# Fitting a minibinder to major sperm protein

How can a small helical protein cover a surface where oily side chains, charged groups and exposed backbone lie side by side? This site on major sperm protein from Strongyloidea poses that problem: burying nonpolar atoms is favorable, but polar groups taken out of water need new partners.

Target sequence: MKIIKTGVDPHLFIRRRPIRDVNGETWESALTLQNTCQCGVLFKVKCTSNARIEIDDCADILLPGNEVQVPFRKKSAANGQDQLMVLYCLVGKQWMSEGSSAFRCWERAKKQDVITRRKIINIIEK

Starting binder, 88 residues: NPPPFLTEEEMRAHARARIRDIEEAIAEFEELLDQLPEDEARRIRRKNRSGRRELRRLRRRAPTANAEQLKEILQRIDDVFDRLNSDN

Predicted complex (target, then binder):
Amino acid sequence: MKIIKTGVDPHLFIRRRPIRDVNGETWESALTLQNTCQCGVLFKVKCTSNARIEIDDCADILLPGNEVQVPFRKKSAANGQDQLMVLYCLVGKQWMSEGSSAFRCWERAKKQDVITRRKIINIIEK
Amino acid sequence: NPPPFLTEEEMRAHARARIRDIEEAIAEFEELLDQLPEDEARRIRRKNRSGRRELRRLRRRAPTANAEQLKEILQRIDDVFDRLNSDN
């Protein structure tokens, strides 16, 4: 029994959709990212192997209370144990209203001493 | 200079909200402790008291903290959450 219920999760709640086979050798899935805090969440999703896994629209700014789907798929028949990594940091009102691309915001985050958090998602194929 | 990702007031507001949420979760969880073996319940109550004490200190520091201190406060709030949500 966990001491803290899921309702007090950190800034970002992550769900994975069940894997859906496409043709017996490839599959599709998605992460659902939900911003559970009152700040914006600047995120990006990476994986351990770009040769096996392709991720669509892998970076964005997620407004408070909103959620987004980040589709990903297996693009290679080669077996492997892959992980997704969700990197994120918090952004305030100026950054949520600027219309800046998530890519440019991440470039700027590298230059500022910004607290970056991570979550690891294991991909379990069968 | 580009604007900071969070202003000091935004960091304070976030710290206040996180501390409140964690304290509410602790209180809710403590209502369930009677369902556990007594030695396990005692360990959890001790951990919860320690966590609440740290959160109280962080709440008192946040109103007058500068940006670097606020970044530390936010990290320590997350550390309390992680400790309370661990098996140890």
């Amino acid at each position: 029994m966990k001491i803290i219920k899921t309702g007090v999760d950190p800034h970002l709640f992550i769900r994975r959709r069940p894997i859906r086979d496409v043709n017996g050798e490839t599959w599709e899935s998605a992460l659902t990212l939900q911003n559970t805090c009152q700040c914006g969440v600047l995120f990006k999703v990476k994986c351990t192997s770009n040769a096996r896994i392709e991720i669509d629209d892998c970076a964005d700014i997620l407004l408070p209370g909103n959620e987004v789907q980040v589709p990903f798929r297996k693009k290679s028949a080669a077996n492997g144990q892959d992980q997704l990594m969700v990197l994120y940091c918090l952004v305030g009102k100026q950054w949520m209203s600027e219309g800046s691309s998530a890519f440019r915001c991440w470039e700027r985050a590298k230059k500022q001493d910004v607290i970056t958090r991570r979550k690891i998602i294991n991909i379990i194929e069968k | 200079n580009p604007p900071p990702f969070l202003t000091e007031e935004e960091m304070r507001a976030h710290a206040r909200a996180r501390i409140r949420d964690i304290e509410e979760a602790i209180a809710e969880f403590e209502e369930l402790l009677d369902q556990l073996p007594e030695d396990e319940a005692r360990r959890i109550r001790r951990k919860n008291r320690s966590g609440r004490r740290e959160l109280r200190r962080l709440r008192r520091r946040a109103p007058t903290a500068n940006a670097e201190q606020l970044k530390e406060i936010l990290q320590r709030i997350d550390d309390v959450f992680d400790r309370l949500n661990s098996d140890n």

All structures and binding changes here are computed by a model, not measured. Each round starts from the best design so far and is compared with it, and only mutations that improve its rank are carried forward.

## 1. What does E28->D do in the binder's first helix?

Predicted binding is unchanged. The glutamate only grazes target K5, so little is lost when the shorter aspartate makes no steady contact.

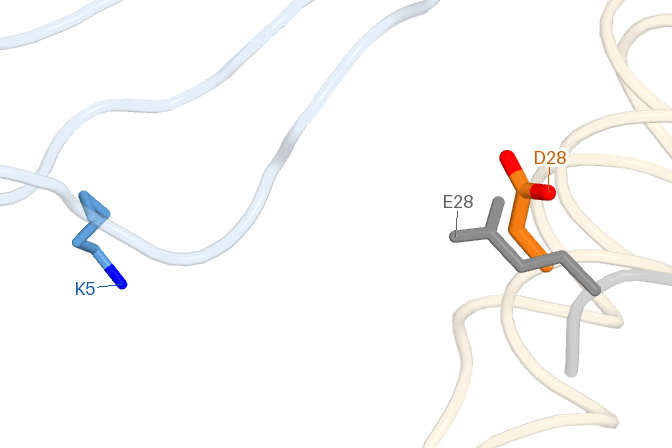
E28->D beside target K5, with the old side chain gray, the new one orange and target residues blue. The close-ups each come from a single predicted structure, whose polar contacts are dashed; the text follows the consensus of the predictions, so the two can differ.

## 2. How does I44->F in the second helix fare?

It ranks about the same. Neither side chain makes lasting contact with the target, so the added ring has no evident partner there.

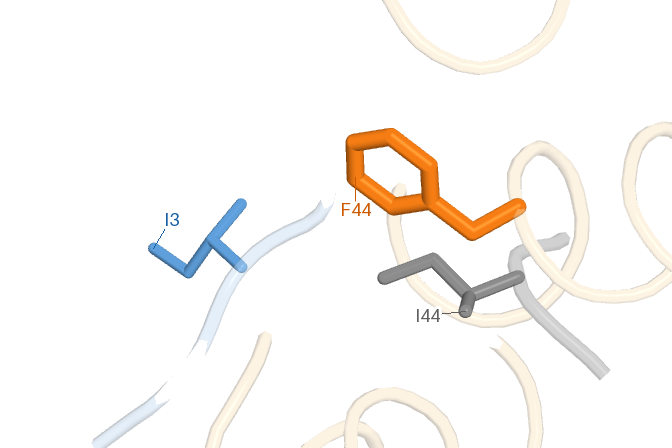
I44->F, shown with target I3.

## 3. What if I26->V in the first helix joins L84->F and N85->S in the third?

Predicted binding holds level. Binder F84 keeps the leucine's packing against target I3, adds a backbone hydrogen bond to it and reaches target I4. However, S85 only skims I4, where the asparagine packed, and V26 hardly engages. Gains and losses may cancel.

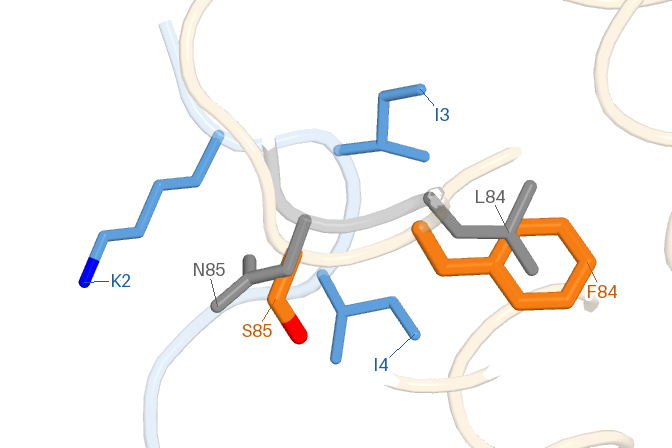
N85->S and L84->F near target K2, I3 and I4.

## 4. What comes of P3->V in the binder's opening loop?

The ranking hardly moves. Valine still rests against target Q94 but gives up the proline's packing and backbone hydrogen bond with target W95, suggesting that these are dispensable.

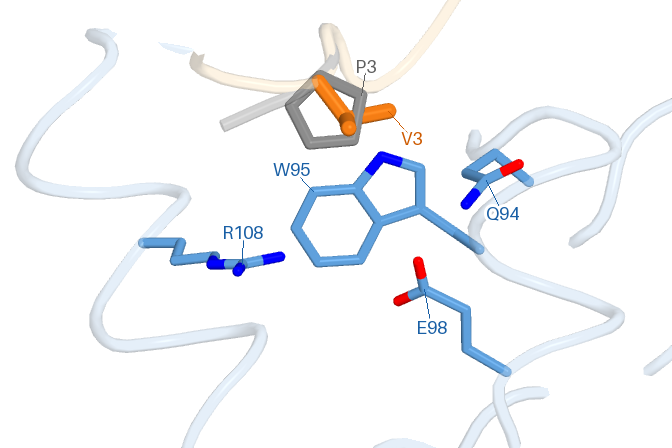
P3->V with target Q94, W95, E98 and R108.

## 5. And P3->K at the same position?

Again, predicted binding is unchanged. Lysine preserves the packing against target Q94 and W95 and forms a salt bridge with target E98. Surface charge pairs often gain little over contact with water, which may apply here.

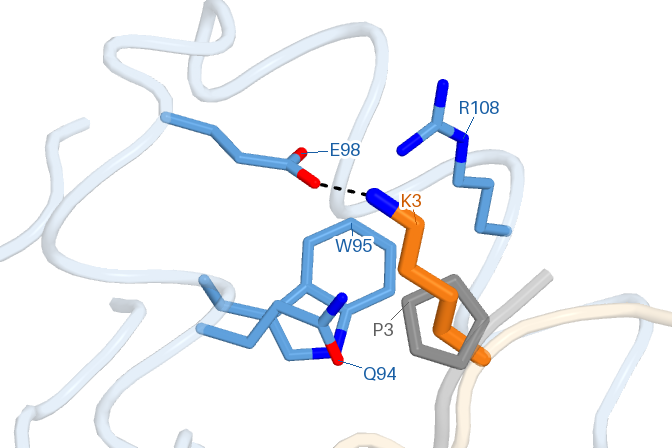
P3->K with target Q94, W95, E98 and R108.

## 6. What is the effect of L32->R in the first helix?

The variant is predicted to bind about as well. Leucine merely brushes target K5 and arginine finds no steady partner, consistent with a position at the edge of the interface.

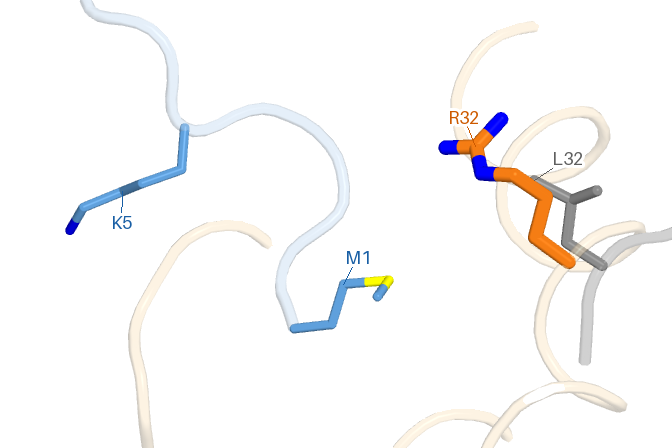
L32->R near target M1 and K5.

## 7. How does the complex respond to E10->N in the first helix?

Predicted binding is sharply reduced. The glutamate lies against target G92 and hydrogen-bonds to the backbone of target K93. Asparagine, shorter and neutral, may be unable to do the same, but the variant cannot be placed reliably, so its contacts are unknown.

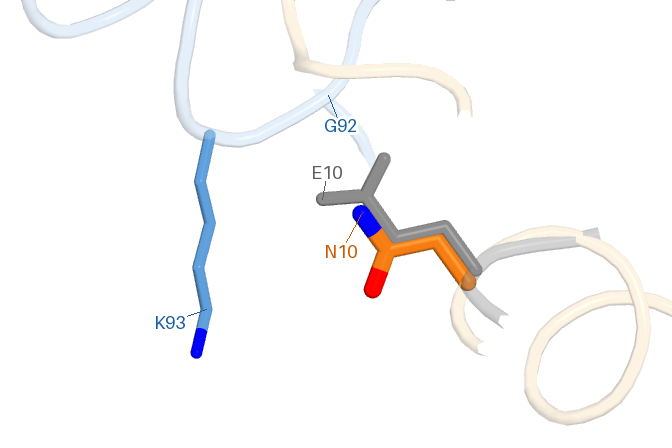
E10->N near target G92 and K93, with the variant laid onto the earlier design's pose.

## 8. What about P3->I and L6->F in the opening loop, with F29->S in the first helix?

The combination ranks worse. Beforehand, binder P3 meets target Q94 and W95, L6 nestles against target C39, L90 and V91, and F29 covers target M1, K2 and I3. Crowding at position 6 or lost packing at 29 could matter, but the new arrangement is uncertain and no mutation can be singled out.

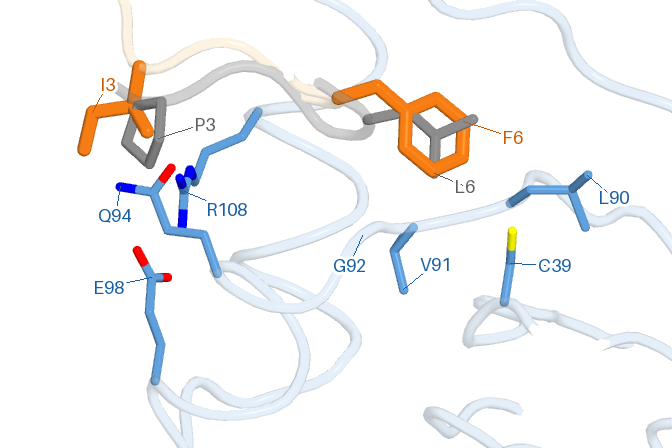
L6->F and P3->I with target residues including C39, L90, V91 and Q94.

## 9. What happens with R18->F in the first helix?

Predicted binding is improved, and this becomes the best design so far. Arginine hydrogen-bonds to the backbone of target V8 and D9, whereas phenylalanine lies against target P10 and H11. Those rings plausibly suit an aromatic neighbor, which also avoids the cost of burying a flexible, charged side chain.

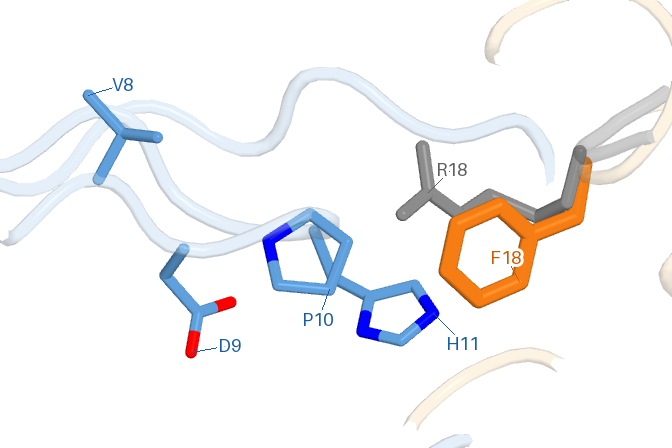
R18->F beside target V8, D9, P10 and H11.

## 10. How does E72->A in the third helix compare?

It ranks level with the F18 design. Neither glutamate nor alanine holds a contact with the target, so the lost charge appears to be a bystander.

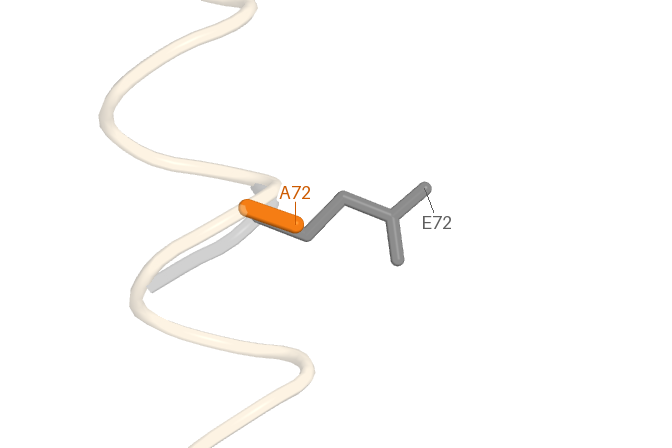
E72->A, with no target residue close enough to draw.

## 11. What follows from P3->D, P4->W and D87->H in the terminal loops?

Together they are predicted to destabilize the complex. Binder W4 trades a backbone hydrogen bond to target W95 for contacts including target E98, R104, C105 and R108. Meanwhile, D3 loses the proline's packing, H87 loses a faint touch on target K2, and binder F5 leaves target L42. The new contacts may come at the expense of the loop's fit.

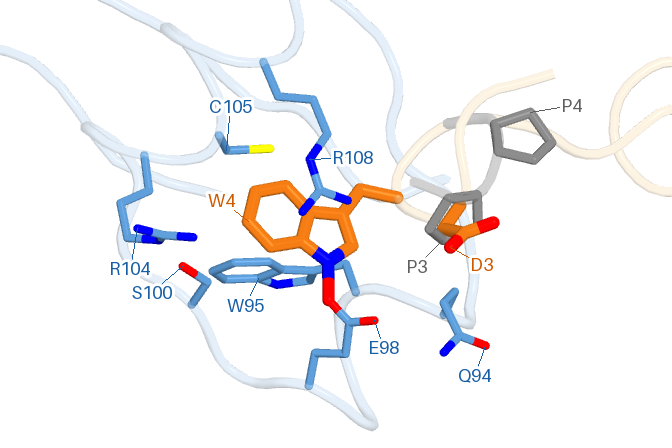
P4->W and P3->D near target Q94, W95, E98 and R108, with the old binder laid onto the new pose.

## 12. What does N85->A do at the end of the third helix?

It is predicted to bind better, and A85 is carried forward with F18. In the F18 design, the asparagine only grazes target I4 and V8. Alanine sits against target K5 and forms backbone hydrogen bonds with target T6, probably because its small side chain lets the two chains approach.

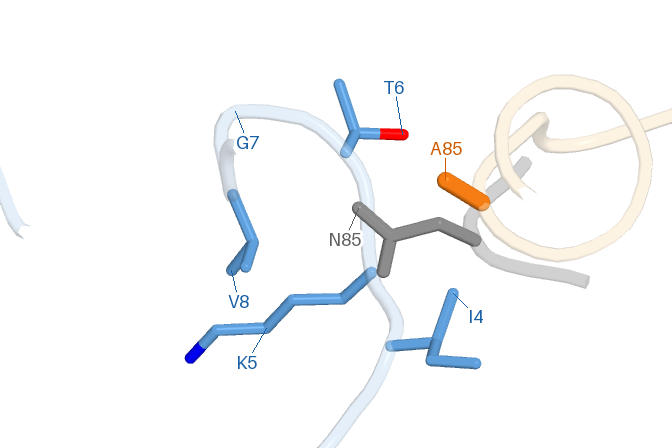
N85->A alongside target I4 through V8.

## 13. How do P2->Y in the opening loop and K71->M and D82->Q in the third helix fare?

They rank far worse. Binder position 2 still packs against target R108, and position 71 still just reaches target I115. The clearest change is that neutral Q82 loses the aspartate's salt bridge to target R117. That is a plausible cause, though this round does not isolate it.

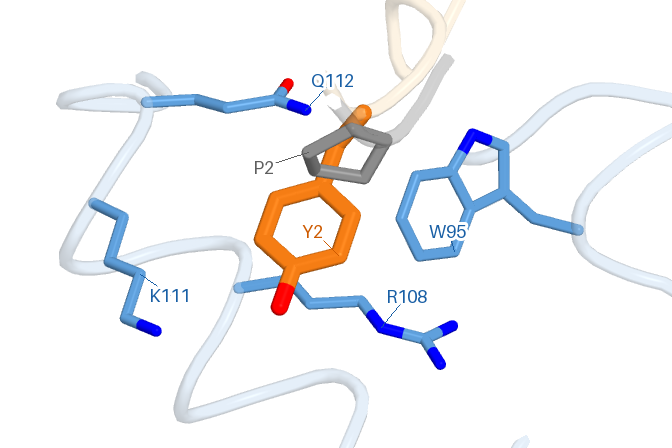
P2->Y with target W95, R108, K111 and Q112.

## 14. What if A25->G and E28->H in the first helix accompany A85->G in the third?

Predicted binding is greatly reduced. Binder position 25 loses its packing against target M1 and I4, and position 85 its hydrogen bonds to target T6, while H28 gains only a light touch on I4. Glycine removes methyl groups and tends to loosen helices, and either effect could contribute.

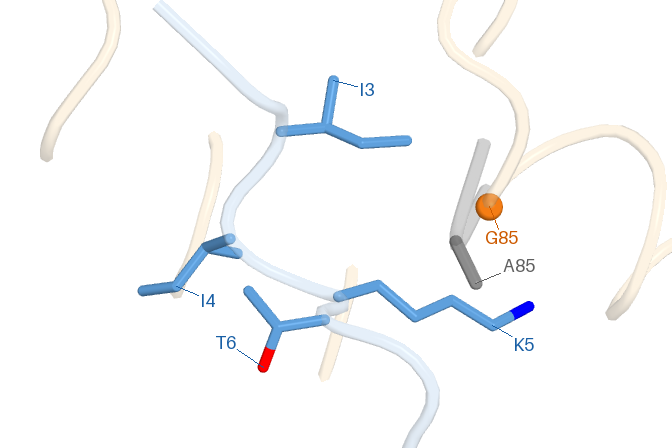
A85->G beside target I3, I4, K5 and T6.

## 15. What about D21->Q and L32->D in the first helix, with Q75->N in the third?

This variant is predicted to bind much worse. Binder position 21 exchanges packing against target M1 for a hydrogen bond to the backbone of target P10. D32 loses a glancing contact with target I3, and N75 settles against target I115. Binder F81 and L84 also shed some packing, but the contacts do not clearly explain so large a drop.

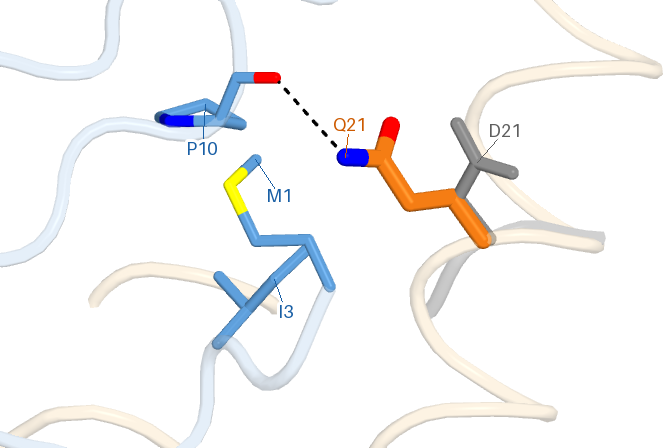
D21->Q with target M1, I3 and P10.

## 16. What is the effect of F81->W in the third helix?

It is predicted to destabilize the complex strongly. Phenylalanine fits among target M1, I4, V8, D9 and P10. Tryptophan can donate a hydrogen bond, and does so to the V8 backbone, but keeps only the packing against P10. The larger ring seems to fit poorly in these surroundings.

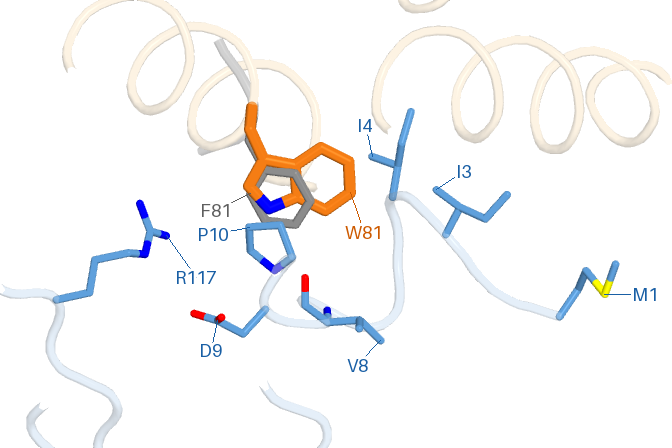
F81->W among target residues including M1, I4, V8, D9 and P10.

## 17. What if F81->W comes with D78->L in the same helix and F29->I in the first?

Predicted binding is greatly improved, and all three mutations join the best design so far. Binder W81 now combines the hydrogen bond to target V8 with packing against target K2, I3, I4, V8, D9 and P10. L78 gives up the aspartate's salt bridge to target R117 but still lies against that residue. I29 brushes target I4, where F29 had no steady contact.

Since W81 alone ranks far worse, one or both companions make the difference, perhaps by letting the target's N-terminal segment settle around the ring.

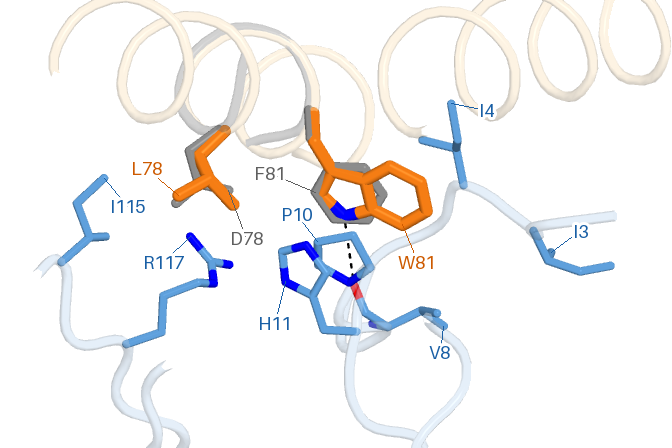
F81->W and D78->L with target residues including I3, I4, V8, P10 and R117.

## 18. How does A25->Y in the first helix fare?

It ranks far worse. Alanine tucks against target I4, whereas tyrosine finds no steady contact, and binder D21 and W81 both lose target K2. The space is probably too tight for a ring.

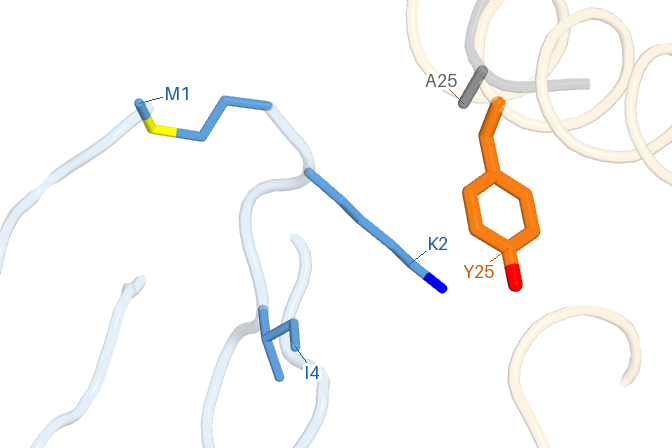
A25->Y near target M1, K2 and I4.

## 19. What does D82->F do in the third helix?

Predicted binding is reduced. Phenylalanine packs against target R117 but cannot replace the aspartate's salt bridge. Together with round 13, this suggests that a negative charge is useful here.

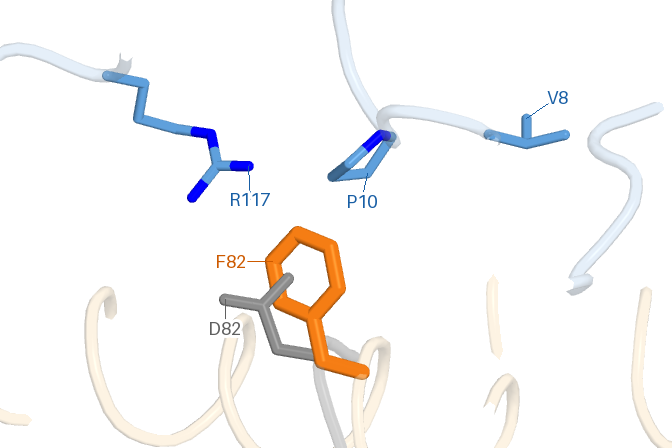
D82->F with target V8, P10 and R117.

## What does this target want from a binder?

The best design overall comes from round 17 and carries R18->F, F29->I, D78->L, F81->W and N85->A. It ranks far better than the start, and its interface is predicted with confidence.

Final sequence: NPPPFLTEEEMRAHARAFIRDIEEAIAEIEELLDQLPEDEARRIRRKNRSGRRELRRLRRRAPTANAEQLKEILQRILDVWDRLASDN

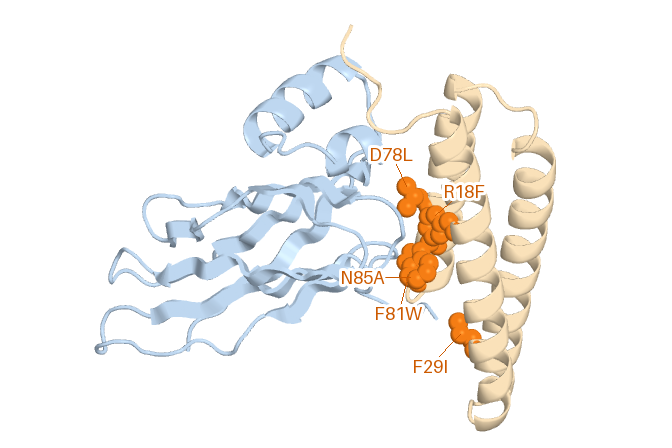
The final complex, with the target pale blue, the binder pale orange and side chains that differ from the start as orange spheres.

The predictions favor a binder that holds two regions. In one, nonpolar binder residues F5 and L6 cover the patch around target L90, V91 and W95, although neither is mutated on its own. Nearby, binder E10 reaches the backbone of target K93 and is strongly preferred to asparagine.

In the other, along the target's N-terminal segment, the predictions favor an aromatic ring at binder position 18, small alanines at 25 and 85, and tryptophan at 81 when I29 and L78 accompany it. An acidic side chain at binder position 82 suits target R117.

They disfavor bulk at binder position 25, loss of the charge at 82, W81 on its own, and the combination that puts glycine at 25 and 85. The single mutations tried at binder positions 3, 28, 32, 44 and 72 make little predicted difference.